Client: A histidine sits at the heart of this site, touched by both the heavy and light chains of my antibody Fv. The target is an HPt domain-containing protein from Marinoscillum.

Target: MANTGENFRTDIDRDYFKGILNAFVREMPEKLRFLALASRHGDFAEVGFIAHHIAARCEVIAANEISATARQLEVEANSHSSNVSHSVRSLVNDMQKFMQQMGYDMADQSHS

Starting Fv: VH: EVQLQQSGTVLARPGASVKMSCEASGYDFTKHNIHWVKQRPGQGLEWIGAINPKSGETSYIQKFKGKAKLTAVTSTTSVYMELSSLTNEDSAVYYCTLFRFPRAYDYWGQGTLVTVSA VL: EIVLTQSPVTLSVTPGDSVSLSCRASRDIEDVLHWFQQTSHESPRLLIKYASQLVSGIPSRFSGSGSGTDFTLSINSVETEDFGMYFCQQLYERLLTFGGGTKLEIK

Co-folded model of the target and the binder:
């Protein structure tokens, strides 16, 4: 019975995910701020670049709905859509709510 | 290393037009806007406008609409500013600067002195 | 457009003094304000980005603070190379603006 190896892998996976989630919450606010700033300046290339990175970060933590929103924003930015400003505001709002819930969930897990 | 090399000093008469250049190197020219800033002797800095070198789209503050015209040439990675209907008020140093998020304005050209006198 | 008002217009100090320069915005610009230094007739140099972030290579005697409408650039123990002009700039919106500048001069 190899419980030690399986338990060790589970603990390592948990530590890796916890570290990834912490970095995500720490780094994302600045990305959102620059996304909003680029949008206010009409810098569609920069909006697309930031949206691309946000989508990739979301996929790492399996936040698939927000990732899809970021991917759609990337497409809109690349095509110079008139919807970019609205879509940026929506993504920022959705991400802020997601991070608030994630922060609450991480705090609950500290009692495990 | 990013460099913005501007054209040399211009001496012009009132009513004339001048065209100055800003040659960029050390980054992907088509990805970032070039901005232009005016500084009269003993005065502060004034933002003139900006150009997207890929699309050619420009923006200007109201004071410089019709006064300044920005163009870009991708093959030489250069931006040009033309000032028209020159007056003594146009005598100044004109800077080009790189606008690149998140740092913005990390790199400036050395400036082009324009002197307008009769 | 967003108006930035710098004060004082001129500040005369002795090397070694500590000083604070003010920049006030006509509306809330969050922390999207940069500080530039211009010594001699060279092009301006970025000192502080986003109100408080010191640019790499800038001496630690420079610091920035503030958000919203009130911003401060501080120089702790002014050195002779620091004399010159200081400008704030807002990047909150597409039409950028600069403050009128503060001249830091030797007393």

Consultant: That is target His41, on a helix with Arg33, Phe34, Leu37 and Arg40. Numbering runs sequentially along each chain, without an antibody scheme. All structures and binding effects here are computed, not measured.

Client: Heavy His32, in CDR-H1, has no steady target contact. If the starting design, our reference, acquires H32Y, which way does binding move?

Consultant: Downward, the prediction says. The mutant has no reliable pose, and the contacts don't explain the loss.

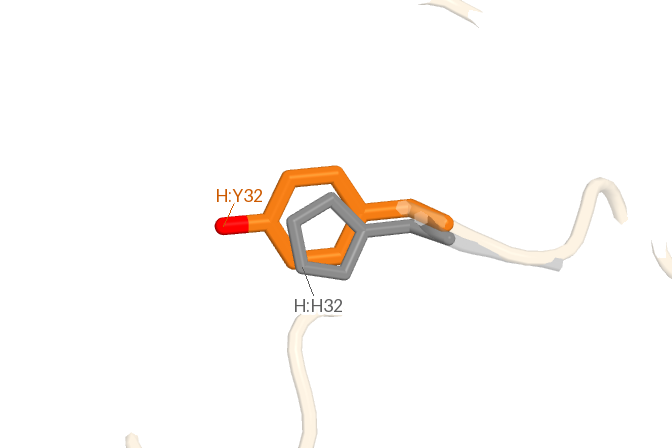
Heavy H32Y overlaid on the reference pose, with the old side chain gray, the new one orange and no target residue (blue in these close-ups) near enough to draw. Throughout, dashed lines are the polar contacts of just the one model drawn; the text counts only contacts that most of the models share.

Client: Light Tyr50, in CDR-L2, rests against target Phe34 and Leu37. Is Y50D predicted to strengthen or weaken binding?

Consultant: To weaken it. No dependable pose emerges, and a short, charged side chain probably suits that greasy patch poorly.

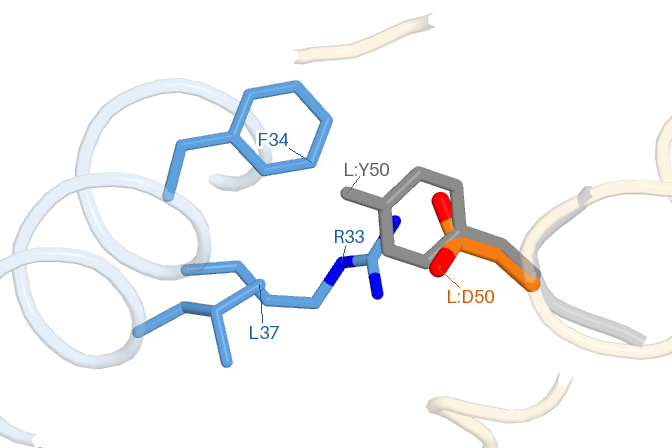
Light Y50D overlaid on the reference pose, beside target Arg33, Phe34 and Leu37.

Client: Would light Y50T, at that same contact, be a step backward?

Consultant: Yes, predicted binding worsens, and the pose is uncertain. Threonine is uncharged, which suggests that losing the ring's broad surface matters in itself.

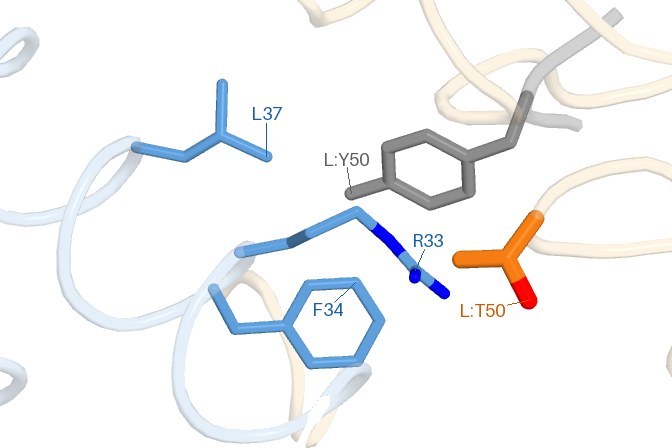
Light Y50T with target Arg33, Phe34 and Leu37.

Client: Heavy Phe101, in CDR-H3, packs against target Leu37, Ala38, His41 and Glu46. Where does F101I send binding?

Consultant: Upward, in the prediction, so this mutant becomes the reference. Ile101 keeps only Leu37 and His41, but heavy Arg103 gains a salt bridge to target Glu46. The smaller hydrophobic side chain may give the loop room to form that pair.

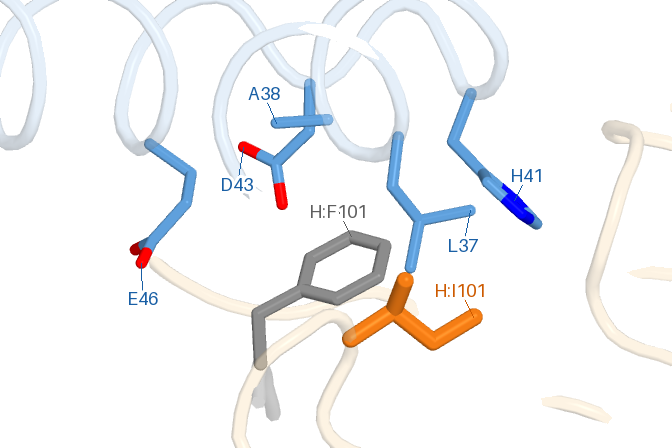
Heavy F101I among target Leu37, Ala38, His41, Asp43 and Glu46.

Client: Light Tyr50 still covers target Phe34 and Leu37. Does Y50Q strengthen or weaken the new reference?

Consultant: It is predicted to weaken it greatly, leaving no trustworthy pose. Like aspartate and threonine, glutamine is polar and lacks the ring this patch appears to prefer.

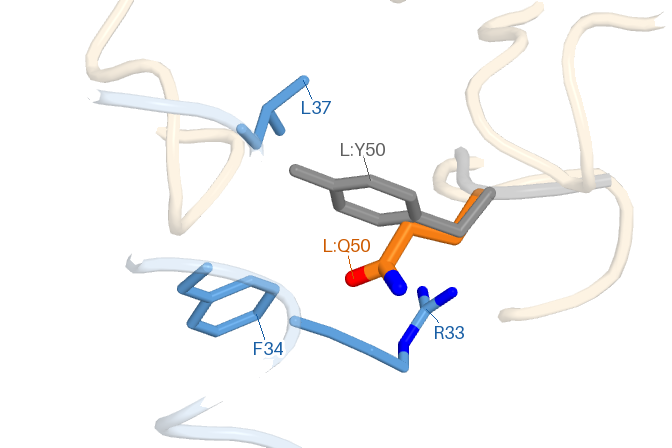
Light Y50Q near target Arg33, Phe34 and Leu37.

Client: Heavy Arg103 pairs with target Glu46 and lies against Phe49, while light Arg94, in CDR-L3, touches His41. Is heavy R103N + light R94W a step backward?

Consultant: Yes, a long one in the prediction, with no settled pose. Asparagine cannot keep the salt bridge, a plausible cost, but the tryptophan may contribute too.

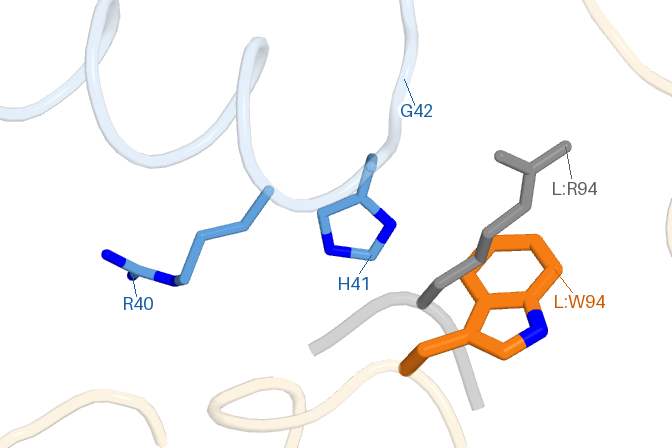
Light R94W overlaid on the reference pose, near target Arg40, His41 and Gly42.

Client: Suppose heavy Ile101, which contacts target Leu37 and His41, takes I101A. Which way does binding go?

Consultant: Sharply downward, by prediction, and the pose is in doubt. Isoleucine improves on phenylalanine, but a lone methyl probably leaves too much space unfilled.

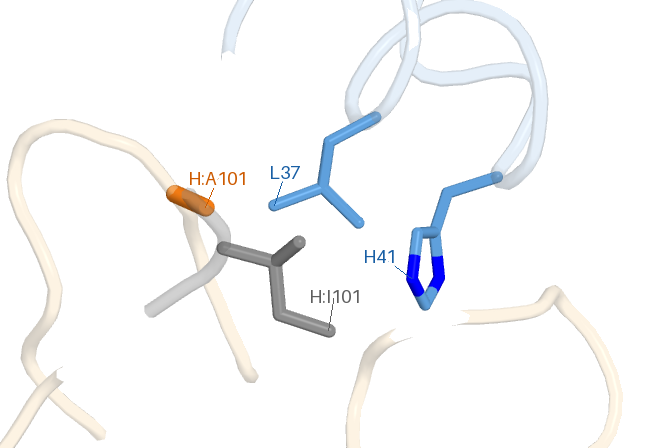
Heavy I101A with target Leu37 and His41.

Client: Heavy Pro102 meets target Phe34 and Glu46, and light Arg94 meets His41. Is heavy P102A + light R94H predicted to help or hurt?

Consultant: To hurt badly, with no clear placement. Losing proline may loosen CDR-H3, and histidine lacks arginine's reach. Either could be responsible.

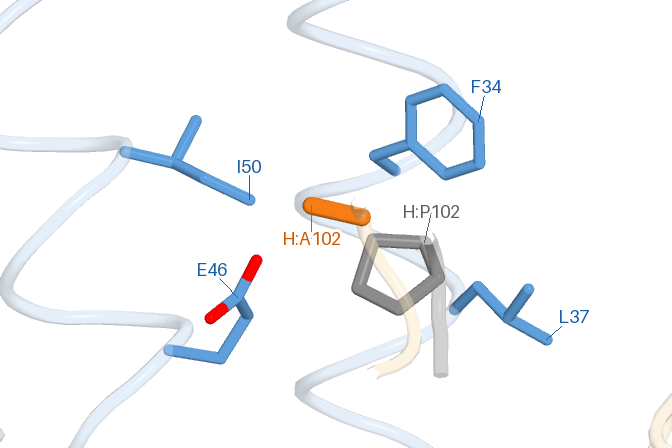
Heavy P102A beside target Phe34, Leu37, Glu46 and Ile50.

Client: Light Tyr92 leans on target Arg40 and hydrogen-bonds to it through the backbone. With Pro102 again on Phe34 and Glu46, would heavy P102W + light Y92H set us back?

Consultant: Yes, modelled binding worsens and the pose is unresolved. Tryptophan may crowd the proline's niche, though its effect can't be separated from the histidine's.

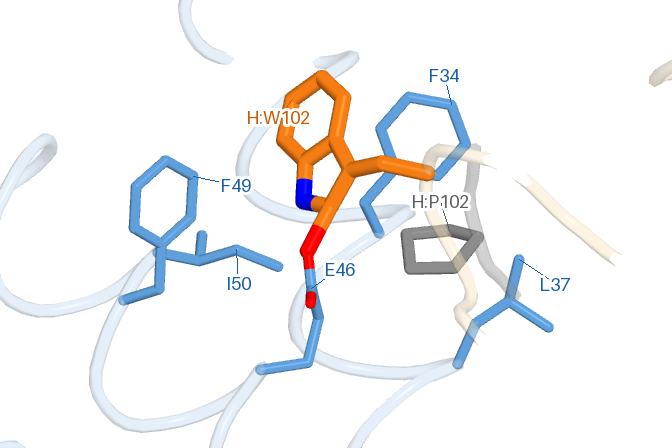
Heavy P102W among target Phe34, Leu37, Glu46, Phe49 and Ile50.

Client: Light Leu96 only grazes target His41. If the reference acquires L96F, where does binding head?

Consultant: Far downward, according to the prediction, without a credible pose. So faint a contact doesn't explain that. Perhaps the ring disturbs the junction of the heavy and light chains, where this part of CDR-L3 usually sits.

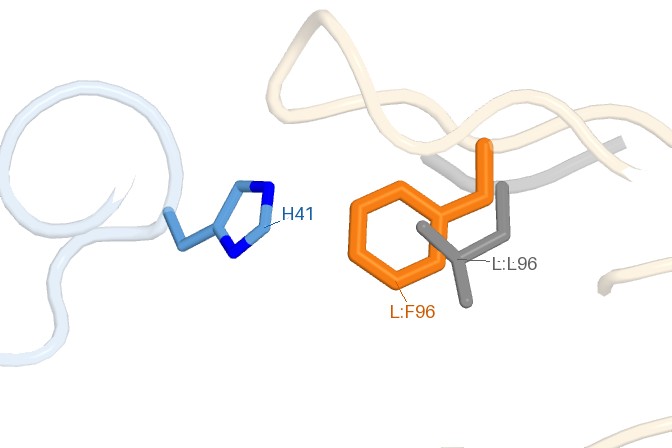
Light L96F next to target His41.

Client: Light Asp31, in CDR-L1, forms a salt bridge with target Arg33. Does heavy P102W + light D31Y, which also alters the contact with Phe34 and Glu46, strengthen or weaken binding?

Consultant: It is predicted to weaken it, and no firm pose appears. Tyrosine gives up the charge pairing, but P102W also features in the earlier weakened pair, so the cause is open.

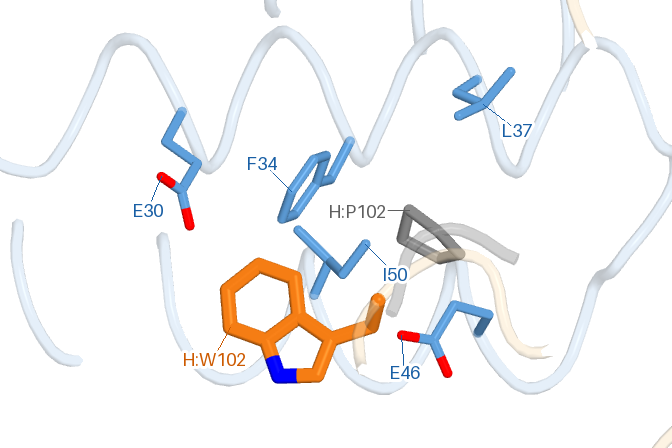
Heavy P102W overlaid on the reference pose, near target Glu30, Phe34, Leu37, Glu46 and Ile50.

Client: Light Leu91 and Glu93 both make backbone hydrogen bonds to target His41. Is light L91K + E93R a step backward?

Consultant: Yes, predicted binding falls steeply, and the placement is unreliable. Backbone bonds can survive substitution, so I suspect the added positive charge near target Arg40, without singling out either mutation.

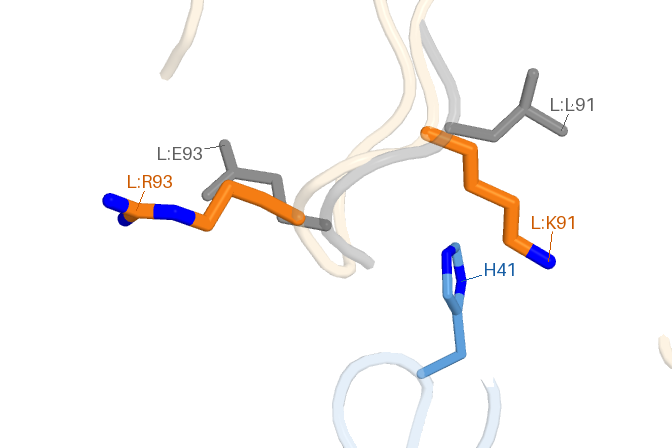
Light L91K + E93R overlaid on the reference pose, with target His41.

Client: Back at light Leu96, on the fringe of target His41, which way does L96R move binding?

Consultant: Steeply downward in the model, again with no convincing pose. Arginine and phenylalanine differ chemically but are both larger than leucine, so limited room is a reasonable guess.

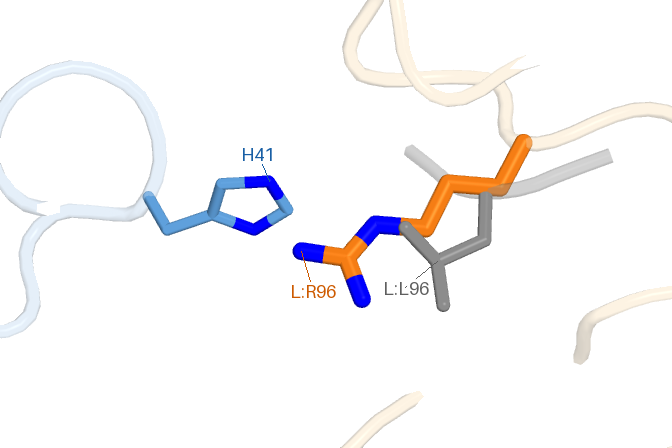
Light L96R next to target His41.

Client: Does light L91I alone, at that backbone bond to target His41, strengthen or weaken binding?

Consultant: Neither; predicted binding stays about the same, and the reference stands. Ile91 keeps the bond, and both it and heavy Pro102 now touch target Leu37. The extra packing seems to buy little.

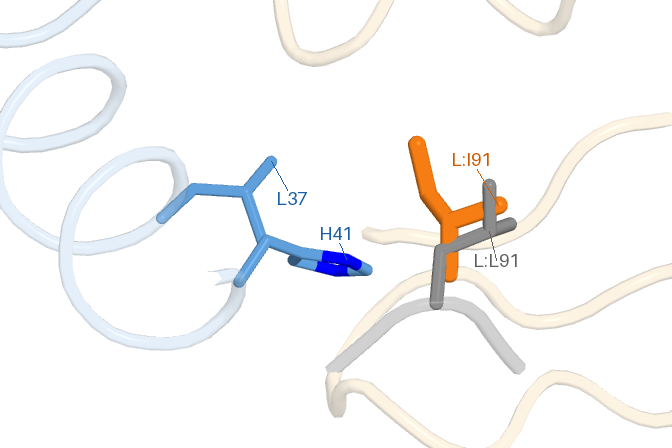
Light L91I with target Leu37 and His41.

Client: Light Val32 sits against target Leu37, and light Glu93 has its backbone bond to His41. Would light V32I + E93D lose ground?

Consultant: No, the prediction is more like standing still, so neither is kept. Ile32 holds Leu37, Asp93 only brushes His41, and heavy Lys31 picks up target Ala45. Small gains and losses may cancel.

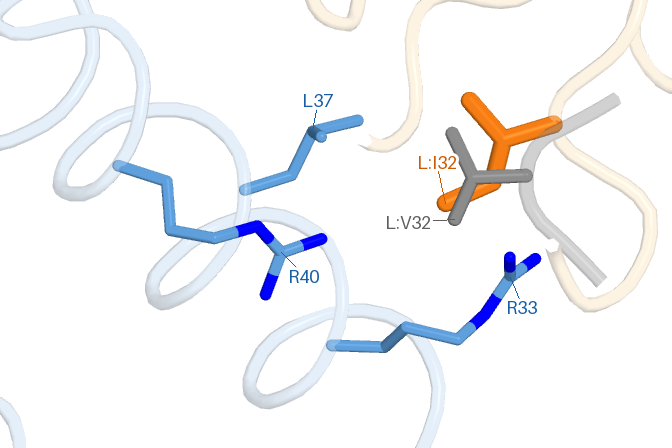
Light V32I near target Arg33, Leu37 and Arg40.

Client: Light Leu91 bonds to target His41, while light Tyr92 bonds to Arg40 and lies against it. If the reference acquires light L91W + Y92I, which way does binding move?

Consultant: Strongly upward, by prediction, making this the reference. Both backbone bonds survive. Trp91 adds packing on His41, whereas Ile92 gives up the packing on Arg40.

The pose also shifts. Heavy Asn33 gains a hydrogen bond to the backbone of target Gly42, heavy Asn52 gains one to His80, and light Glu30 forms a salt bridge with Arg33. Heavy Ile101 leaves Leu37 and His41, and heavy Pro102 leaves Phe34. A broad indole against the histidine, beside a smaller neighbor, may let the Fv settle differently, but neither mutation can take the credit alone.

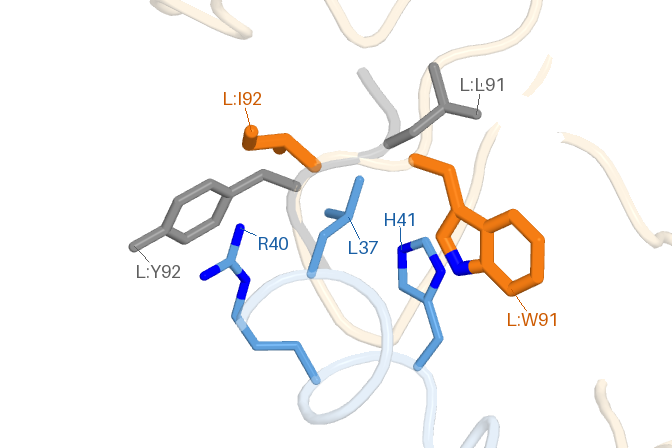
Light L91W + Y92I with target Leu37, Arg40 and His41.

Client: Which design comes out best overall?

Consultant: The one carrying heavy F101I and light L91W + Y92I. It is predicted to bind far better than the start, with moderate confidence in its interface.

Final Fv: VH: EVQLQQSGTVLARPGASVKMSCEASGYDFTKHNIHWVKQRPGQGLEWIGAINPKSGETSYIQKFKGKAKLTAVTSTTSVYMELSSLTNEDSAVYYCTLFRIPRAYDYWGQGTLVTVSA VL: EIVLTQSPVTLSVTPGDSVSLSCRASRDIEDVLHWFQQTSHESPRLLIKYASQLVSGIPSRFSGSGSGTDFTLSINSVETEDFGMYFCQQWIERLLTFGGGTKLEIK

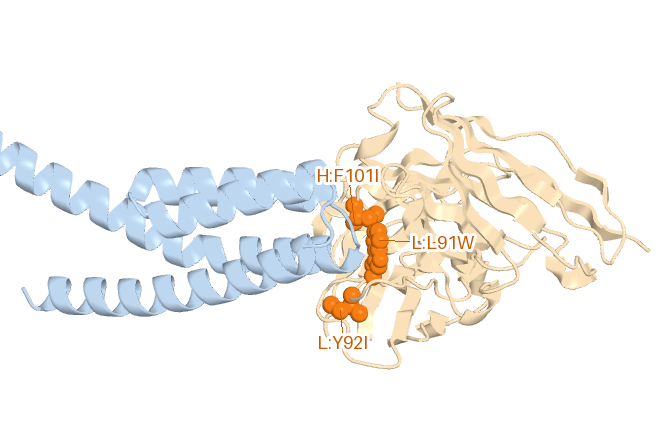
The final complex, with the target pale blue, the binder pale orange and the side chains that differ from the start as orange spheres.

Client: So what does this target want from a binder?

Consultant: The predictions favor cradling target His41 and Arg40 with backbone hydrogen bonds from light positions 91 to 93, with tryptophan at 91 and isoleucine at 92 taken together. The hydrophobic patch suits an aromatic ring at light 50, against Phe34, and a branched aliphatic side chain at light 32, against Leu37.

Around that core, they favor complementary charges: light Glu30 and Asp31 for target Arg33, light Glu93 for Arg40, and heavy Arg103 for Glu46. Polar heavy Asn33, Asn52 and Lys54 extend the interface to target Gly42, His80 and the backbone of Asn78, respectively. Isoleucine is the preferred residue of those tried at heavy 101, though that comparison comes from the earlier pose.

They argue against smaller polar residues at light 50, alanine at heavy 101 and larger residues at light 96. Replacing heavy Pro102 or light Arg94, or adding positive charge at light 91 and 93, also looks unfavorable, although that evidence comes only from paired mutations.